Q: The target is a hydrogenase maturation protease from Bacillota, or possibly one domain of it: MKRIMVLGIGNLLMQDDGVGVHVIRMLEKLDLPPEVELVDGGTNSYDLLDFFSRADICIVVDAMQGGGVPGTIYRAPLEELGLTPDTNIVSLHEISFADAVYMLKLEGYDPQVIVYGVEPERVGLGIELTPCLARQVPRIVELIQQDIAEMLS

The starting minibinder has 66 residues: MIFTEEDIKEIREIEGIAIYNENKDIIVTRKGEKVIIYLWEEGQKEPTVYELPREEAKELIKKLLQ

Here is the predicted structure of the unmutated complex.
């Protein structure tokens, strides 16, 4: 059975920085296929390799800066973020996509990893997303559901 | 641009970085040493396709993301 993990990264106490975890919380309300595990990863980037080792497919959601306007959504295979010379999309949580790709290959793990990034509007103390990013959460959830359907088809 | 489920399926057949803005959907991919940019704007069924050297592609991407 194919194992799909959806991993949300972020700090719920820092407004838009928590968007990845807000996506996880919305997904928890849905009736997802049994192949899907939802994980609140917090902000500890050292746990990523451990998460990736437990799944065949991993979908990561994180706040990212890529030069777009607030609310811009980025979707990419992990390798494209770590090795793509023409876009500068970076995690707010200092996740090194290049190091993650390298370490997975060294350990002999070969999960498929898709990364969703969302451009924040504001990061500061606060437990709520800005209205801008709150509107994007349902859209990201819909994109993820379509990924899951395609992956299980 | 706001995608339907059928539009998203078509876009996923193009490997690359997908960017979803309010009125634009963009895919950035590579072909050898060139960068290919697929751009859908409001009302377009077919993308506008750019094939550019890397530095020119970077400039276009920055402009499109605004």

Where do they meet?

A: The binder's first strand pairs with a target strand, with backbone hydrogen bonds from Ala18 to target Arg75 and from Tyr20 to target Ile73. Binder Arg12, Asp25 and Arg54 form salt bridges with target Asp147, Arg139 and Asp86, respectively. All structures and outcomes here are computed; nothing has been made or measured.

Q: Is Ile19Leu good or bad news for binding?

A: Bad news: predicted binding falls sharply. Ile19, in the pairing strand, rests against target Tyr74, and with leucine no reliable complex emerges. Isoleucine branches next to the backbone, which favors strands, so shape may matter as well as greasiness.

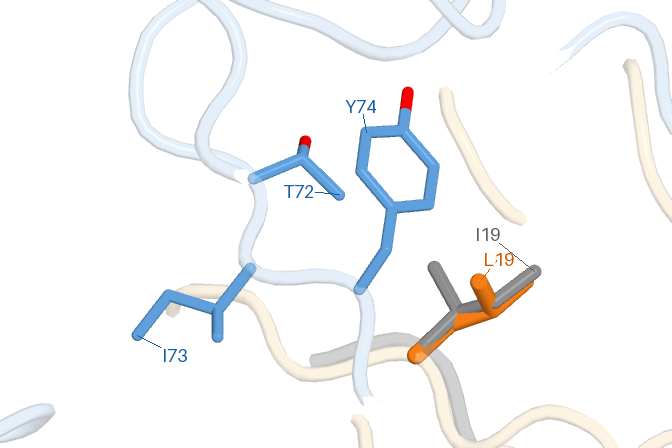
Ile19Leu beside target Thr72, Ile73 and Tyr74, with the old side chain gray, the new one orange and target residues blue. Dashes in these pictures mark polar contacts in a single prediction; the text counts only contacts that most of the models share.

Q: What is the expected affinity change for Arg12Phe + Asn21Gln + Lys58Arg?

A: An increase, making this the running best. Loop residue 12 gives up its salt bridge but escapes the like charge of target Arg75, and phenylalanine lies against target Asp147, Glu150 and Met151. Gln21 hydrogen-bonds to target Thr72, which asparagine only grazed. Arg58, in the helix, adds a hydrogen bond to target Pro85's backbone. No single swap can take the credit.

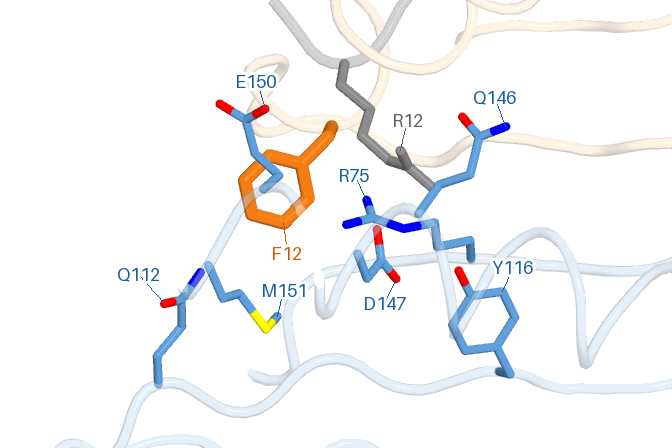
Arg12Phe near target Arg75, Asp147, Glu150 and Met151.

Q: If the running best acquires Ile8Val + Glu13Arg + Val49Ile, which way does binding move?

A: Probably nowhere: the prediction stays about flat, so these are not kept. The shorter Val8 loses contact with target Leu143 and Gln146, while Arg13 removes a like-charge pairing with target Glu150. Binder Arg30 gains a salt bridge to target Glu80, and position 49 has no stable contact either way. Gains and losses may cancel.

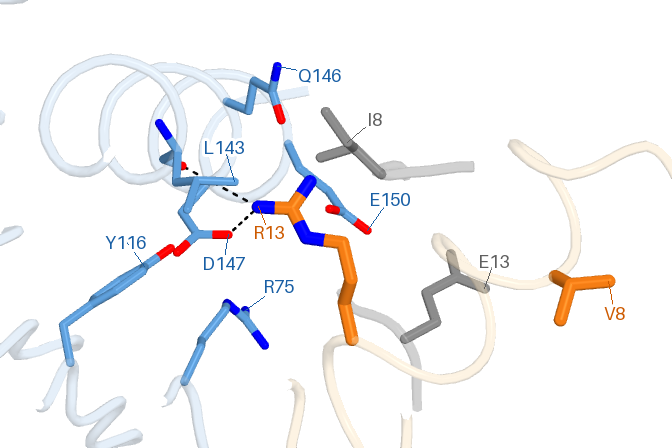
Ile8Val + Glu13Arg near target Leu143, Gln146 and Glu150, with the old binder laid onto the new pose.

Q: What is the news for Ala18Glu?

A: Predicted binding suffers badly, with no dependable pose. Ala18 holds target Arg75 through the backbone. Glutamate might seem a natural partner for arginine, but a long side chain may disturb the pairing.

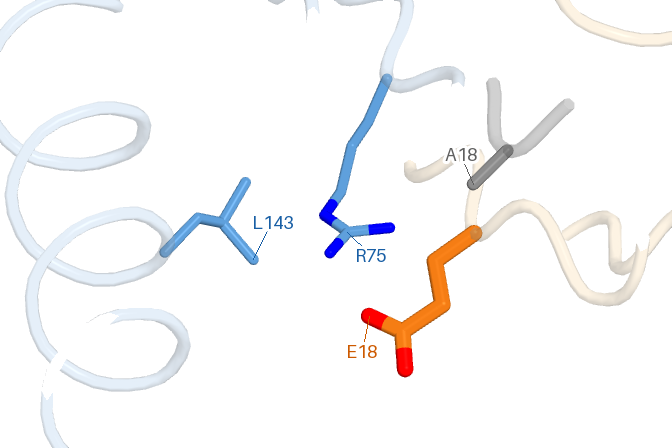
Ala18Glu laid onto the earlier pose, near target Arg75 and Leu143.

Q: How is affinity expected to change with Phe12Trp + Glu15Ala + Glu22Tyr?

A: A large decrease, and the binder has no convincing placement. Of these loop residues, Phe12 lay against target Asp147, Glu150 and Met151, Glu15 only brushed target Glu80, and Glu22 had no stable contact. Tryptophan could be too bulky, but the effects cannot be separated.

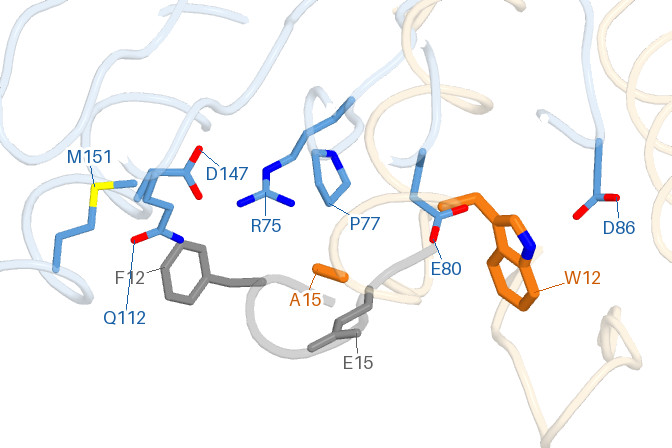
Phe12Trp + Glu15Ala laid onto the earlier pose, near target Glu80, Asp147 and Met151.

Q: Suppose the running best takes Lys9Leu. Where does binding go?

A: Upward in the prediction, and the swap is kept. In this loop, lysine grazes target Glu150, and leucine only grazes Gln146 and Glu150. The benefit may be indirect: binder Phe12 now reaches target Leu143, and binder Arg30 forms a salt bridge with target Glu80.

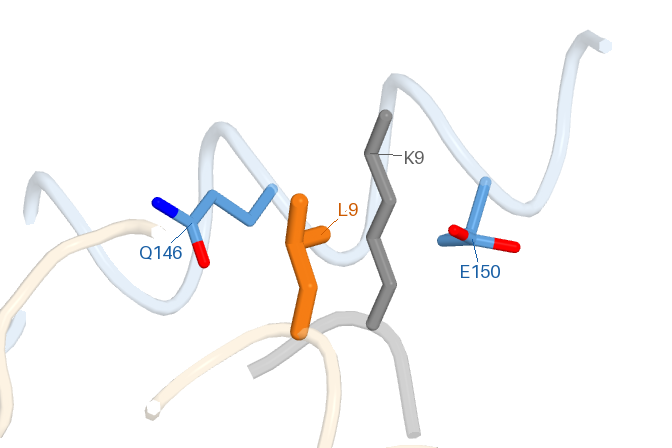
Lys9Leu near target Gln146 and Glu150.

Q: Is Ala18Ser good or bad news?

A: Good news: predicted binding rises, giving a new running best. Serine keeps the backbone bond to target Arg75, but the pose shifts. Binder Met1 now hydrogen-bonds through its backbone to target Asp17 and nestles against Ala63 and Met64. Those new Phe12 and Arg30 contacts disappear, as does Arg54's salt bridge. The local contacts do not explain how one hydroxyl causes this.

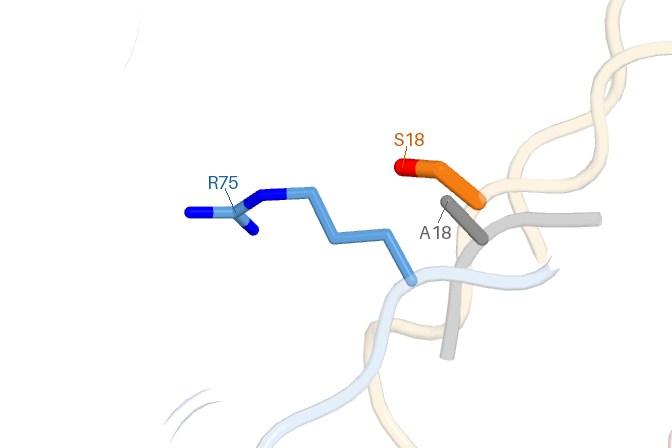
Ala18Ser beside target Arg75.

Q: What affinity change is expected from Leu65Tyr?

A: A steep drop, with no trustworthy pose. Leu65, in the binder's helix, lies on target Gly67 and Gly68 and shares a backbone hydrogen bond with Val69. Glycines allow a close approach, which a larger ring may obstruct.

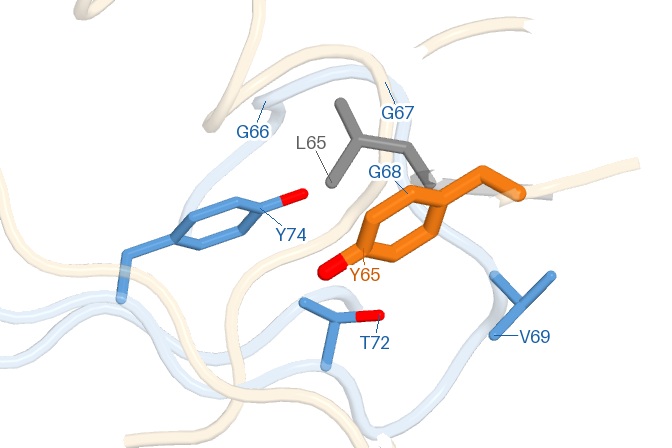
Leu65Tyr laid onto the earlier pose, near target Gly67, Gly68 and Val69.

Q: With Ile2Glu + Ile17Val + Ser18Glu, which direction would binding take?

A: Far downward, the prediction says. Near the N-terminus, Ile2 touched target Ile9 and Phe97, a greasy surface ill suited to charge, and Glu2 makes no lasting contact. In the strand, Val17 keeps target Ala76 but loses Tyr74. Glu18 does form a salt bridge with target Arg75, yet the pose shifts and binder Met1 loses contacts. Blame cannot be assigned, though both variants carrying Glu18 fare poorly.

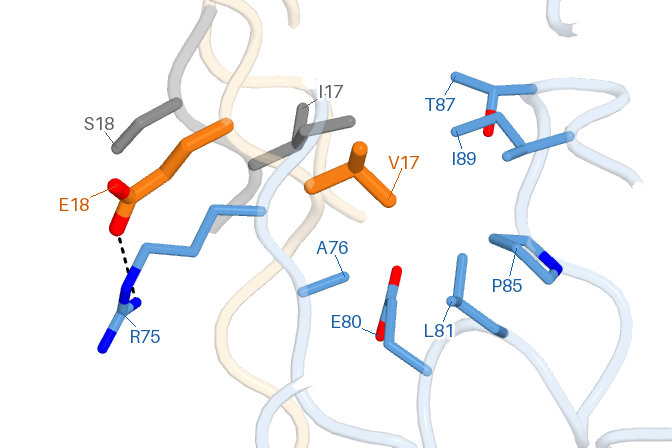
Ile17Val + Ser18Glu near target Arg75 and Ala76.

Q: What news does Gln21Arg bring?

A: Predicted binding suffers greatly. Arginine touches target Val69 and Thr72 but loses glutamine's hydrogen bond to Thr72 and the backbone bond to target Arg139. Binder Ile2 and Phe3 also shed contacts. A neutral amide seems to fit this strand position better than a long, charged side chain.

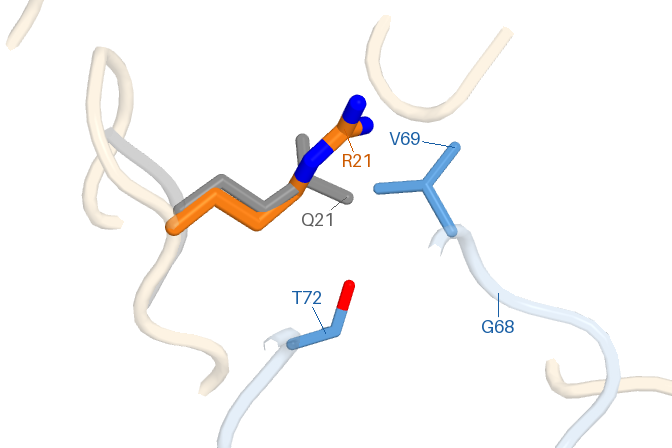
Gln21Arg near target Gly68, Val69 and Thr72.

Q: What is the expected affinity change for Leu9Ser?

A: A large decrease. In the current pose, Leu9 sits against target Leu81 and Gly82, with a backbone hydrogen bond to Leu81. Small, polar serine holds none of this, and binder Met1 and Phe3 lose contacts too. Leucine probably helps anchor the N-terminal segment.

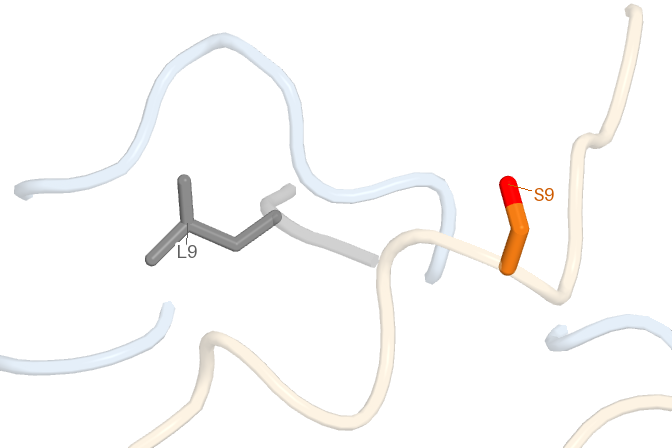
Leu9Ser with the old binder laid onto the new pose and no target residue close enough to draw.

Q: If the running best acquires Glu6Asp, where does binding head?

A: Sharply down in the prediction, although neither loop residue has a stable target contact. The pose shifts, and binder Met1 and Ile2 lose backbone bonds to target Asp17 and Asp62, while binder Glu22 gains a salt bridge to target Arg135. Aspartate may favor a different loop shape; direct contacts offer no explanation.

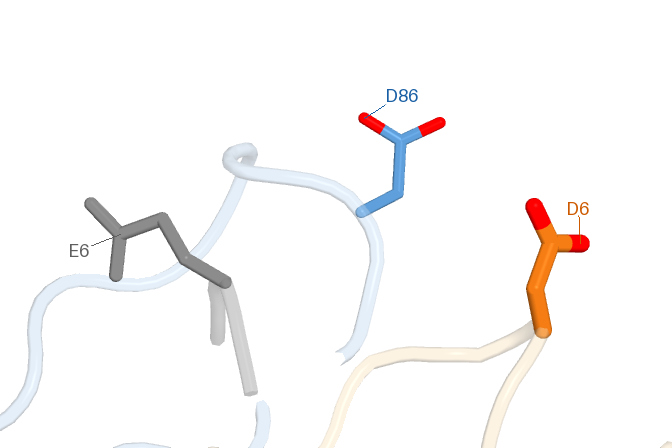
Glu6Asp near target Asp86, with the old binder laid onto the new pose.

Q: Is Leu65Val good or bad news?

A: Bad news, with a large predicted loss. Valine keeps target Gly68 and the backbone bond to Val69 but no longer reaches Gly67. Binder Met1, Phe3 and Glu5 also lose contacts. Taken with the tyrosine round, this suggests that the spot needs leucine's size and shape.

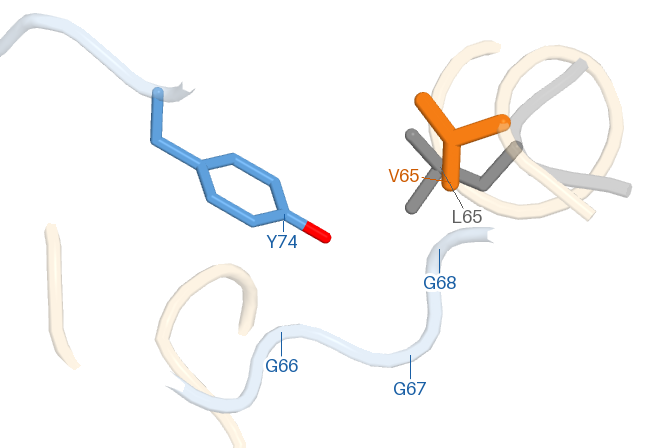
Leu65Val near target Gly66, Gly67 and Gly68.

Q: What is expected of affinity with Tyr20Met?

A: A large decrease. Methionine preserves the strand pairing and the contacts with target Ile73 and Leu143, but loses Arg139. The pose shifts, and binder Met1 loses contacts while Ile17 and Arg54 gain some. Tyrosine's broad ring may steady the binder better than a flexible chain can.

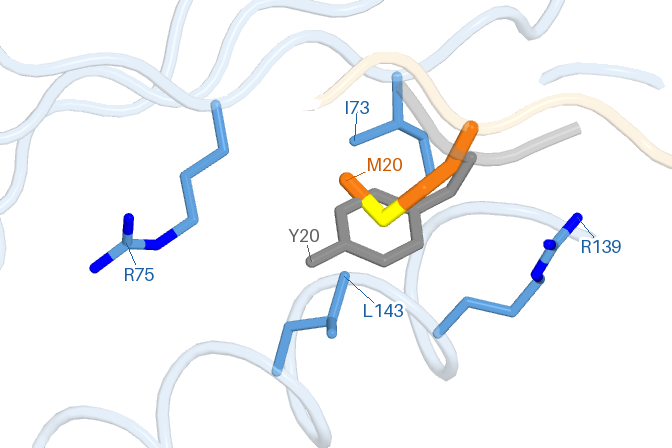
Tyr20Met among target Ile73, Arg139 and Leu143.

Q: And if the running best takes Tyr20Thr, which way does binding move?

A: Steeply down in the prediction, with no reliable complex. Threonine suits strands but is probably too short to span target Ile73, Arg139 and Leu143 as the ring does.

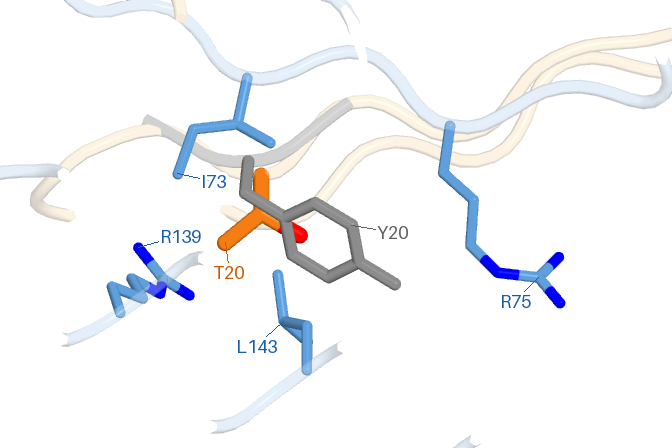
Tyr20Thr laid onto the earlier pose, among target Ile73, Arg139 and Leu143.

Q: What is the news for Ile19Thr?

A: Predicted binding falls heavily, and the placement is uncertain. Threonine keeps isoleucine's branching but would offer target Tyr74 a smaller, more polar surface. Since leucine also fares badly, this position seems to need both shape and greasiness.

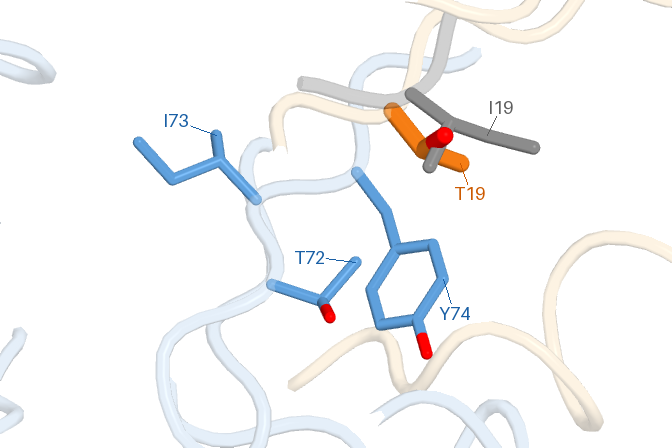
Ile19Thr laid onto the earlier pose, beside target Thr72, Ile73 and Tyr74.

Q: Which design is best overall?

A: The one carrying Lys9Leu + Arg12Phe + Ala18Ser + Asn21Gln + Lys58Arg, predicted to bind far better than the start and with a confidently modelled interface: MIFTEEDILEIFEIEGISIYQENKDIIVTRKGEKVIIYLWEEGQKEPTVYELPREEARELIKKLLQ

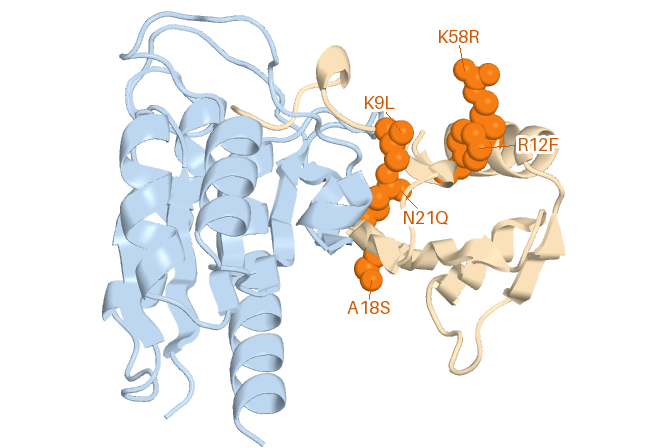
The final complex, with the target pale blue, the binder pale orange and side chains that differ from the start as orange spheres.

Q: What does this target want from a binder?

A: The predictions favor a strand paired with target Ile73 and Arg75. Along it, they favor small Ser18, greasy and branched Ile19 against target Tyr74, aromatic Tyr20 across target Ile73, Arg139 and Leu143, and Gln21's amide at target Thr72.

They also favor a hydrophobic N-terminal anchor: Met1 on target Ala63 and Met64, Ile2 on Ile9 and Phe97, Phe3 among Val60, Leu81, Leu83, Phe97 and Val115, and Leu9 on Leu81. Binder Leu65 covers the target's glycine loop, and Asp25 pairs with target Arg139.

They disfavor glutamate at binder position 18, arginine at 21, serine at 9, smaller side chains at 20, and even similar-looking replacements for Ile19, Leu65 or Glu6. Many of the weaker designs lose N-terminal contacts far from the swap, so each change is best judged across the whole interface.